# Residue replacements in a minibinder against a Paraglaciecola N-acetyltransferase domain-containing protein

The target is an N-acetyltransferase domain-containing protein from Paraglaciecola.

Target sequence: MIRNPVTIAPLVEEDIVAVQALTVKPFQEIFAGPSVDLLAGPEAGFSVHVIKKQGTVVGMFRVDTRFHFGLAFALADTPGIRSFIIDKNKQGQGLGTEASRMMPSYLRGIIPMARGVYMLVNVNNQGAYKSCFSGGWADTGEKYTLGHTGPQHILWMPLR

Starting binder sequence: MIEERLERWKELSREEILELLKELDPEVAEALRGVDASVFSDEDAERMVRMARVGLARGGSKNPHAFAGLLHIIYRKLR

Co-folded model of the target and the binder:
Amino acid sequence: MIRNPVTIAPLVEEDIVAVQALTVKPFQEIFAGPSVDLLAGPEAGFSVHVIKKQGTVVGMFRVDTRFHFGLAFALADTPGIRSFIIDKNKQGQGLGTEASRMMPSYLRGIIPMARGVYMLVNVNNQGAYKSCFSGGWADTGEKYTLGHTGPQHILWMPLR
Amino acid sequence: MIEERLERWKELSREEILELLKELDPEVAEALRGVDASVFSDEDAERMVRMARVGLARGGSKNPHAFAGLLHIIYRKLR
Repeated sequence: MIRNPVTIAPLVEEDIVAVQALTVKPFQEIFAGPSVDLLAGPEAGFSVHVIKKQGTVVGMFRVDTRFHFGLAFALADTPGIRSFIIDKNKQGQGLGTEASRMMPSYLRGIIPMARGVYMLVNVNNQGAYKSCFSGGWADTGEKYTLGHTGPQHILWMPLR
Repeated sequence: MIEERLERWKELSREEILELLKELDPEVAEALRGVDASVFSDEDAERMVRMARVGLARGGSKNPHAFAGLLHIIYRKLR
């Protein structure tokens, strides 16, 4: 059992600067998706979620409710995780796995109609893949090859 | 046992593969109930077997989401 596990909550104004700092630091571990500029304001169809450990921001991710649009592999009405970022310099190992393990209970509360959620992880990012797999993400056995960053594993996390 | 049969899946017909997959877990069995094996290509069968083996390594039916990848393939093809 992990003592003092990470917590996940929606982005609030008080955390914007700390979360934005994650998106621009060169040493951050980006598990999935592109960087984002939170100071540019909200983006339609996205929500931003903050990962904290003992009150300190250690990561973030976005939920994209329009993830399935234009993606042949995706089930209808199915959201995806974008911009999944972990502060590499906080406590070292395991935060991505820990966050992934907390996601199902958290996401069931905020997207209760979704059967599951997708995430694309670049095949070149073996560390992120292993962390997500250890954290309960399922490999669908398919790769997405139409993105401009090279082939990506298509991962699935069931919520129901 | 079932792991050995999954390793030798190329020796099985597509119908035999589906029956084997139904043995893994009640949810998988329900998802495949009444499904004609011709719905799945050889590539689908390979992917399904691979994800079944991943699920067994994750604890099989004792782990509530062990076969999530396999179920995703099935749901995708049937919907």

All structures and binding outcomes described here are computed rather than measured.

## Candidate 1: p.Gly69Val

Gly69, in helix 5 of the starting binder, grazes target Ala138 and Asp139. Predicted engagement of the target falls sharply with p.Gly69Val, and the starting design remains the current lead. The variant cannot be placed reliably on the target. Glycine has no side chain, so a likely explanation is that the helix passes too close to this target loop to admit a branched valine.

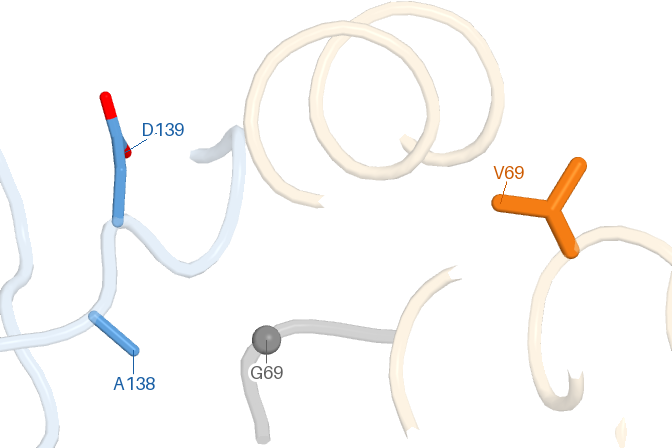
The p.Gly69Val variant laid onto the starting pose, with the old residue in gray, the new side chain in orange, and target Ala138 and Asp139 in blue. In every panel, a dashed line is a polar contact in that particular model; the text follows the consensus of the predictions, so the two can differ.

## Candidate 2: p.His65Asn + p.Leu71Glu

Binder loop residue His65 rests against target Pro158, while Leu71 in helix 5 has no stable target contact. With both replacements in place, the binder is predicted to bind better and becomes the current lead. Asn65 only brushes target Gly136 and Pro158, and Glu71 has no consistent partner. These contacts do not explain the gain, and neither replacement can be credited separately.

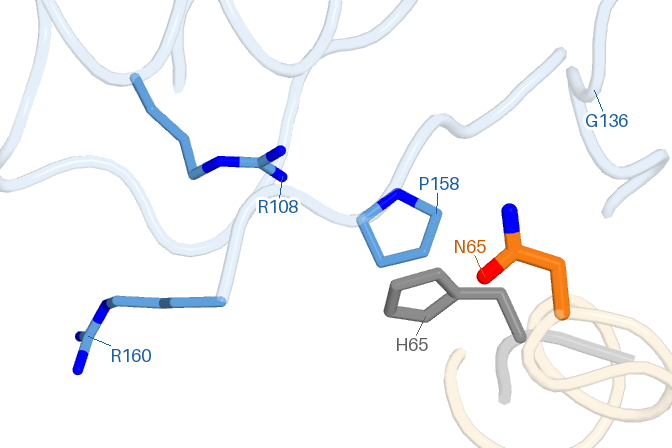
The p.His65Asn replacement with target Arg108, Gly136, Pro158 and Arg160.

## Candidate 3: p.Ile73Leu

Ile73, in binder helix 5, makes marginal contact with target Thr140. For p.Ile73Leu, we expect weaker binding than for the current lead, which is retained. Leu73 has no lasting target contact. Binder His72 gains packing against target Leu75, but Arg47 loses its packing against target Gly141, Arg50 its hydrogen bond to that glycine's backbone, and Met51 its packing against target Asp139. The altered branching may shift how binder helix 4, which carries the residues that lose contact, sits on the target.

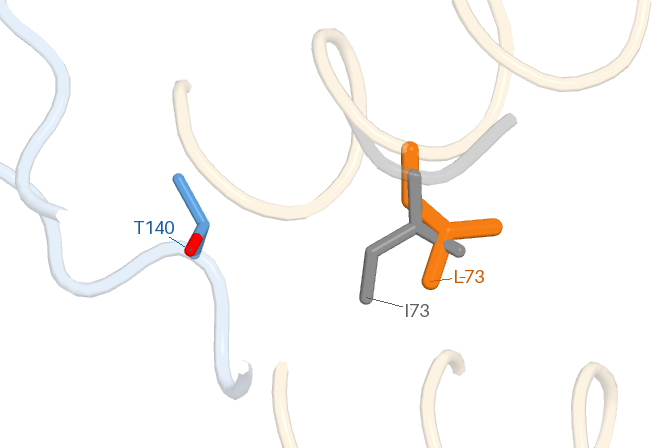
The p.Ile73Leu replacement with target Thr140.

## Candidate 4: p.Gly69Val

In the current lead, Gly69 lies just within reach of target Ala138, Asp139 and Thr140. Here p.Gly69Val amounts to a large downgrade in predicted binding and is not adopted. No dependable binding pose emerges, suggesting that the changes at binder positions 65 and 71 make no extra room for valine.

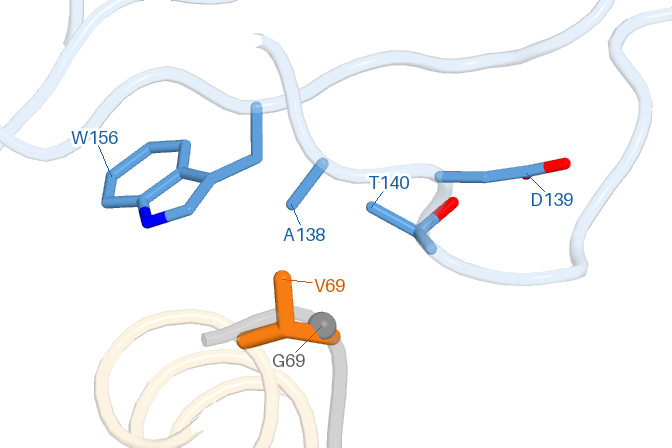
The p.Gly69Val replacement with target Ala138, Asp139, Thr140 and Trp156.

## Candidate 5: p.Ala68Gly

Ala68, in binder helix 5, sits against target Pro158. Modelled engagement wanes greatly with p.Ala68Gly, so the current lead keeps alanine. The variant's position on the target is uncertain. Removing the methyl group probably costs a nonpolar contact with the proline ring, and glycine's flexibility may also destabilize the helix.

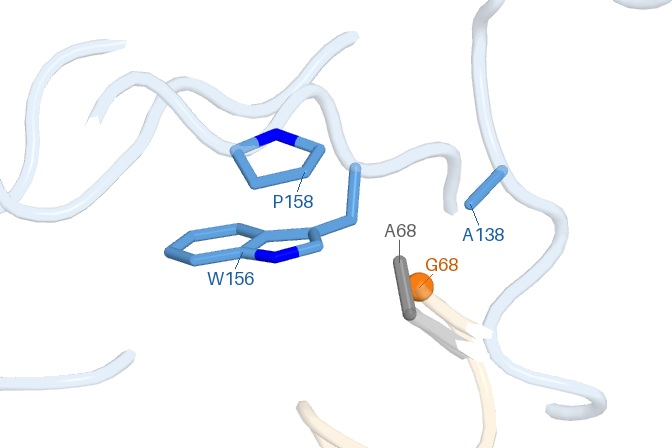
The p.Ala68Gly replacement with target Ala138, Trp156 and Pro158.

## Candidate 6: p.Met51Ile

Met51, in binder helix 4, lies across target loop residues Asp139, Thr140 and Gly141. With p.Met51Ile in place, predicted binding improves, and this candidate becomes the current lead. Ile51 retains packing against Thr140 and Gly141. Elsewhere, binder Asn63 gains a hydrogen bond to the backbone of target Phe133 and packs against target Phe133 and Gly136. The shorter, less flexible isoleucine may let the binder settle so that its loop meets the target more closely.

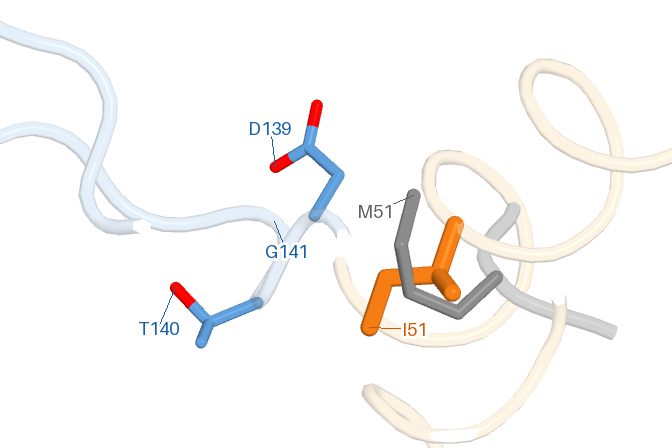
The p.Met51Ile replacement with target Asp139, Thr140 and Gly141.

## Candidate 7: p.Ile73Leu

In the lead carrying Ile51, binder Ile73 still only skims target Thr140. For this p.Ile73Leu variant, we expect stronger binding, and it becomes the current lead. Leu73 again has no stable target contact, but binder Tyr75 now packs against target Leu75. This sequence differs from candidate 3 only at position 51, so the opposite outcomes suggest an indirect effect of leucine that depends on that residue, perhaps through the arrangement of helices 4 and 5.

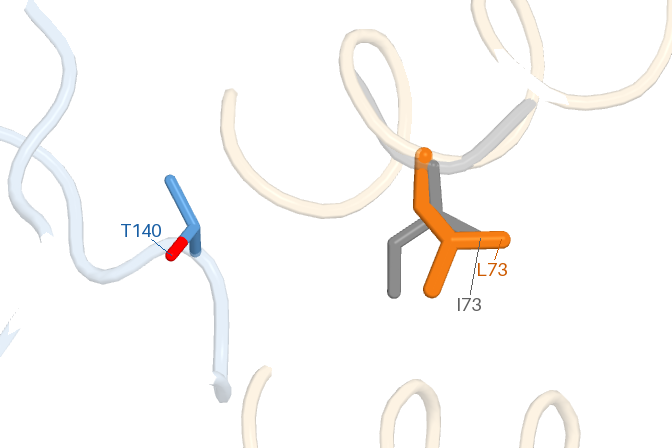
The p.Ile73Leu replacement beside target Thr140.

## Candidate 8: p.Gly69Val

Binder Gly69 remains in light contact with target Ala138, Asp139 and Thr140. In this background, p.Gly69Val is a severe setback for modelled binding, and the current lead stands. Once more, no reliable complex is obtained. Unlike the effect at position 73, this penalty persists across backgrounds, consistent with a direct lack of space.

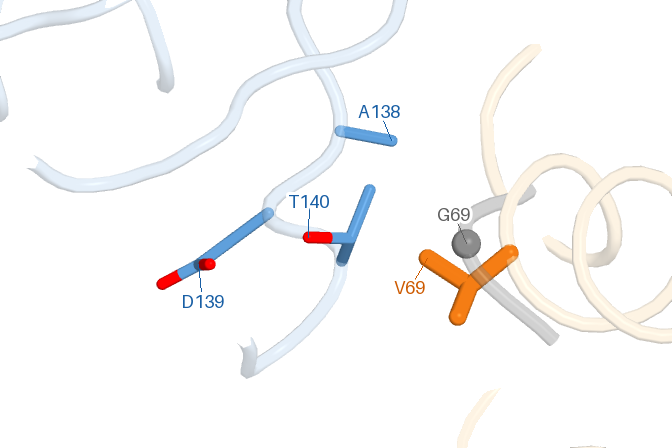
The p.Gly69Val replacement with target Ala138, Asp139 and Thr140.

## Candidate 9: p.Tyr75Arg

Tyr75, in binder helix 5, leans against target Leu75 and Arg115. Predicted engagement weakens with p.Tyr75Arg, which is not carried forward. Arg75 lacks that packing and places a positive charge near target Arg115. Charge repulsion and loss of the aromatic surface probably both contribute.

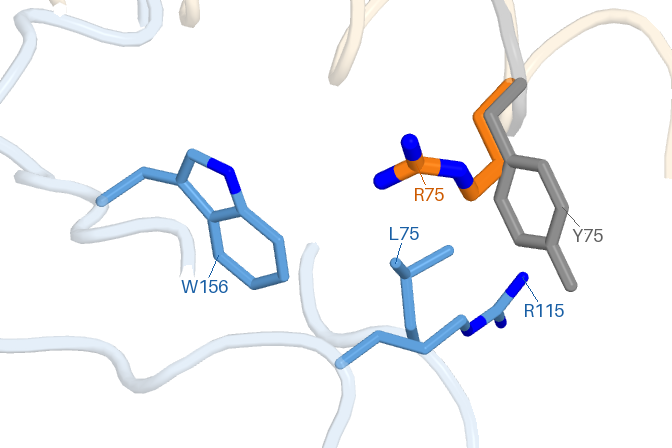
The binder's p.Tyr75Arg replacement with target Leu75, Arg115 and Trp156.

## Candidate 10: p.Val39Ile + p.Gly69Val

Binder loop residue Val39 has no regular target contact, while Gly69 grazes target Ala138, Asp139 and Thr140. With this pair in place, the binder is predicted to bind far worse, and neither replacement is kept. Its pose cannot be assigned with confidence. The earlier results for Val69 alone could account for the loss, leaving the effect of Ile39 unknown.

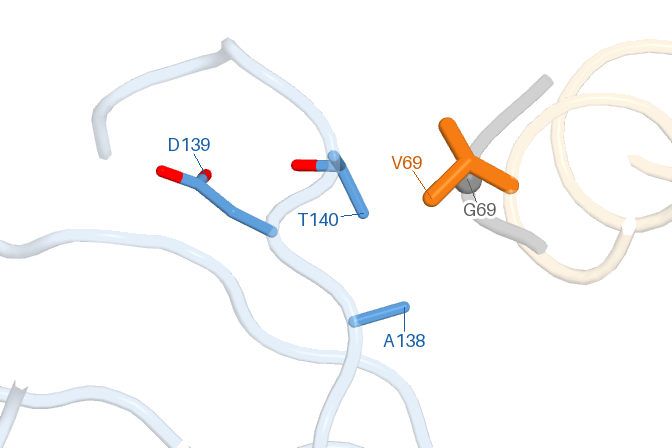
The p.Gly69Val replacement beside target Ala138, Asp139 and Thr140.

## Candidate 11: p.Val54Leu + p.Ala66Arg

Val54, in binder helix 4, lightly contacts target Tyr129, Phe133 and Asp139, and Ala66 in helix 5 packs against the same phenylalanine. For the double variant, we expect much weaker binding than for the current lead, which stays. The binder shifts position, and neither new residue holds a target contact. Binder Arg58 also parts from target Tyr129, and binder Tyr75 from target Leu75 and Arg115. Added bulk near Phe133 may displace the binder, although the two replacements cannot be separated.

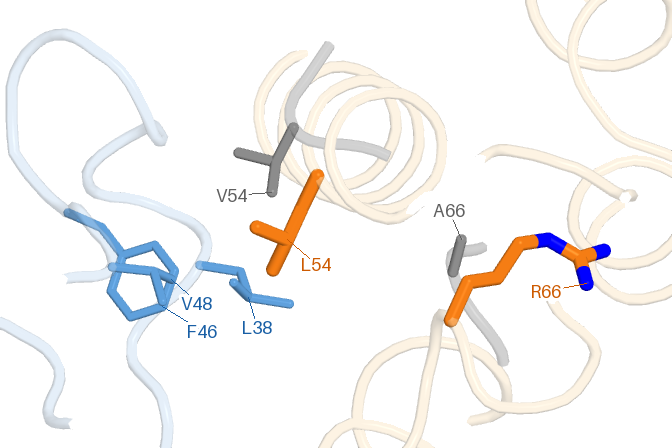
The p.Val54Leu + p.Ala66Arg replacements, with the previous binder laid onto the new pose and target Leu38, Phe46 and Val48 drawn.

## Candidate 12: p.Ile51Ala + p.Asn63Gln

Binder Ile51 packs against target Thr140 and Gly141. Binder loop residue Asn63 hydrogen-bonds to the backbone of target Phe133 and Trp137 and rests against target Phe133 and Gly136. Together, the replacements represent a large predicted downgrade and are discarded. Ala51 scarcely reaches Thr140, and Gln63 makes no persistent contact. Packing is also lost between binder Arg47 and target Gly141, and between binder Ala66 and target Phe133. Alanine may be too small, glutamine too long for the backbone hydrogen bonds, or both.

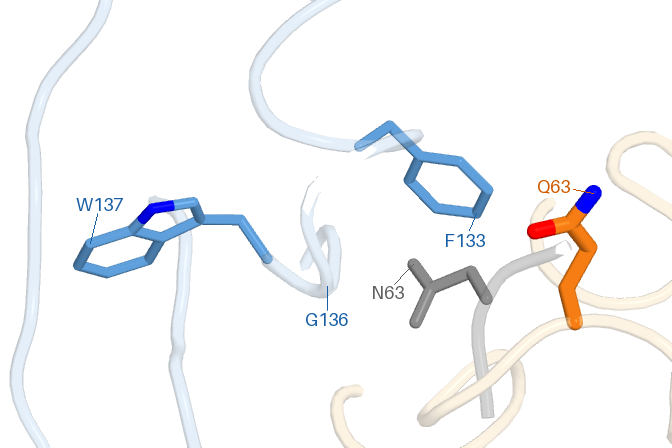
The p.Asn63Gln replacement with target Phe133, Gly136 and Trp137.

## Candidate 13: p.Ala45Val + p.Arg58Pro

Ala45, in binder helix 4, has no stable target contact, whereas binder loop residue Arg58 lies against target Tyr129 and Phe133. Computed engagement strengthens with this pair, which joins the current lead. Neither Val45 nor Pro58 consistently touches the target, and binder Ala66 loses its packing against Phe133, so the contacts do not explain the gain. Proline might stiffen the loop, but its effect is not isolated.

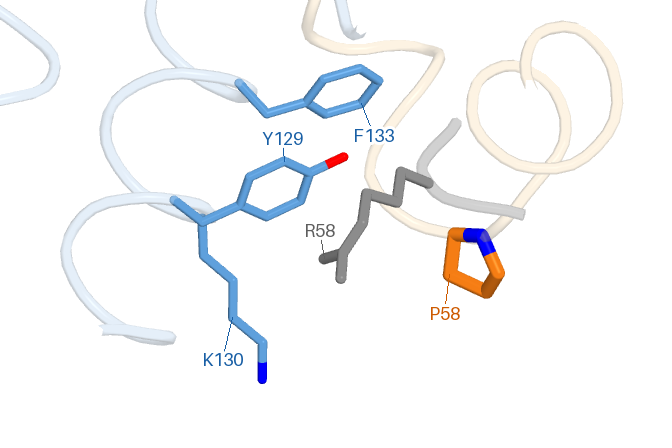
The p.Arg58Pro replacement with target Tyr129, Lys130 and Phe133.

## Candidate 14: p.Gly60Ser + p.Asn63Lys

In the binder loop, Gly60 brushes target Phe133, while Asn63 bonds to the backbone of target Phe133 and Trp137 and packs against Phe133 and Gly136. With both replaced, the binder is predicted to bind much worse, and the current lead is unchanged.

Ser60 packs against target Phe133, and binder Pro64 against target Gly136. Lys63 contacts target Phe133 and Ser134 and hydrogen-bonds to the serine, but it lacks asparagine's backbone bonds and approaches the positive charge of target Arg101. Those costs plausibly outweigh the new packing, although Ser60 may share responsibility.

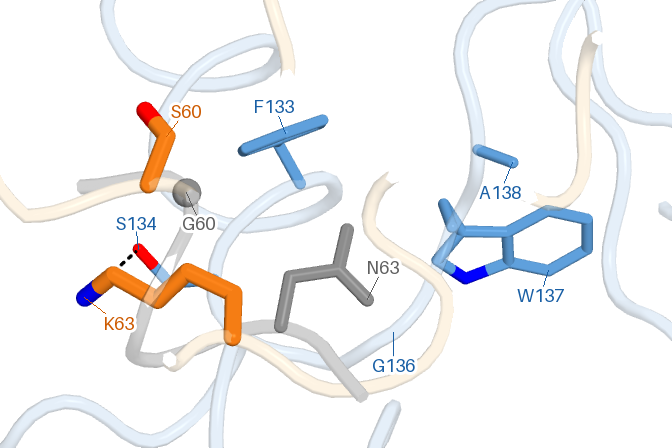
The p.Gly60Ser + p.Asn63Lys replacements with target Phe133, Ser134, Gly136, Trp137 and Ala138.

## Candidate 15: p.Arg47Gln + p.Asn65Met

Arg47, in binder helix 4, packs against target Gly141 and Glu142 and forms a salt bridge with the glutamate. Binder Asn65 now hydrogen-bonds to the backbone of target Gly136 and rests on target Pro158. For the double variant, we expect binding on par with the current lead, which is retained. Gln47 keeps the Gly141 contact and bonds to the backbone of target Thr140, while Met65 keeps the Pro158 contact. These may compensate for the lost polar interactions, or the two replacements may have opposing effects.

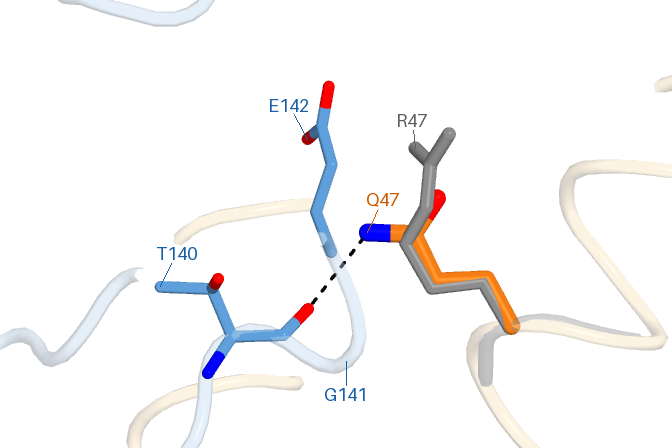
The p.Arg47Gln replacement with target Thr140, Gly141 and Glu142.

## Candidate 16: p.Arg50Leu

Arg50, in binder helix 4, hydrogen-bonds to the backbone of target Gly141. The p.Arg50Leu replacement can be regarded as roughly neutral for predicted binding, and the current lead keeps arginine. Leu50 packs against the same glycine, so nonpolar contact apparently offsets the lost hydrogen bond.

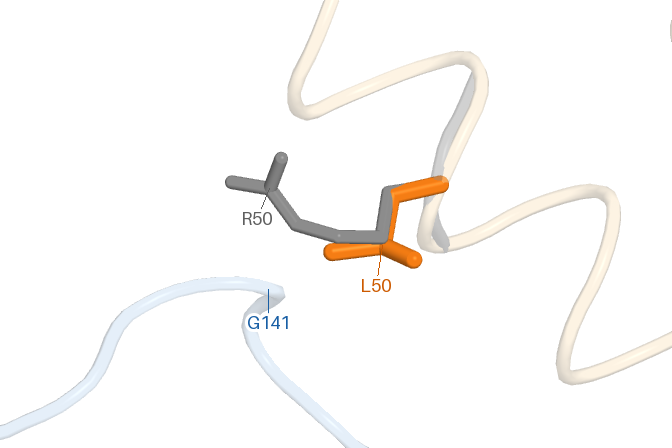
The p.Arg50Leu replacement with target Gly141.

## Combined replacements

The best design overall is candidate 13, which carries p.Ala45Val + p.Met51Ile + p.Arg58Pro + p.His65Asn + p.Leu71Glu + p.Ile73Leu. It is predicted to bind far better than the starting design, and its interface is modelled with confidence.

Final binder sequence: MIEERLERWKELSREEILELLKELDPEVAEALRGVDASVFSDEDVERMVRIARVGLAPGGSKNPNAFAGLEHLIYRKLR

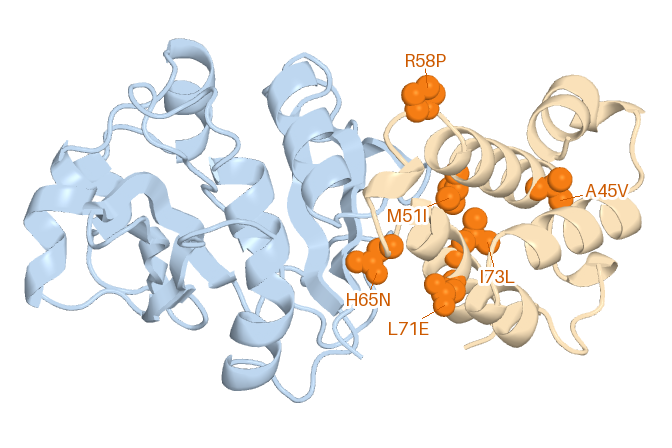
The final complex, with the target in pale blue, the binder in pale orange, and side chains that differ from the start as orange spheres.

## What the predictions favor in a binder

The predictions favor a close fit along the target from Phe133 to Glu142. In the binder loop, this means a short, neutral amide at position 63, where asparagine bonds to the backbone of target Phe133 and Trp137. In binder helix 4, isoleucine is preferred to methionine at position 51, against target Thr140 and Gly141, while the compact Val54 meets target Phe133. Binder positions 47, 50 and 65 appear more tolerant, although 47 and 65 are changed only in pairs of replacements.

In binder helix 5, the models favor glycine at position 69, alanine at 68 against target Pro158, and an uncharged aromatic at 75 against target Leu75 and Arg115. Leucine at 73 helps with Ile51 but hurts with Met51. Binder His72 and Arg76 are never varied but appear central. His72 hydrogen-bonds to target Tyr118 and packs among target Leu75, Thr140 and Trp156, while Arg76 bonds to the backbone of target Phe73 and forms a salt bridge with target Glu142.

The predictions argue against valine at binder position 69, glycine at 68, and positive charge near target Arg115. With less certainty, because the evidence comes from paired replacements, they also disfavor longer or positively charged residues at binder position 63, alanine at 51, and added bulk at 54 and 66.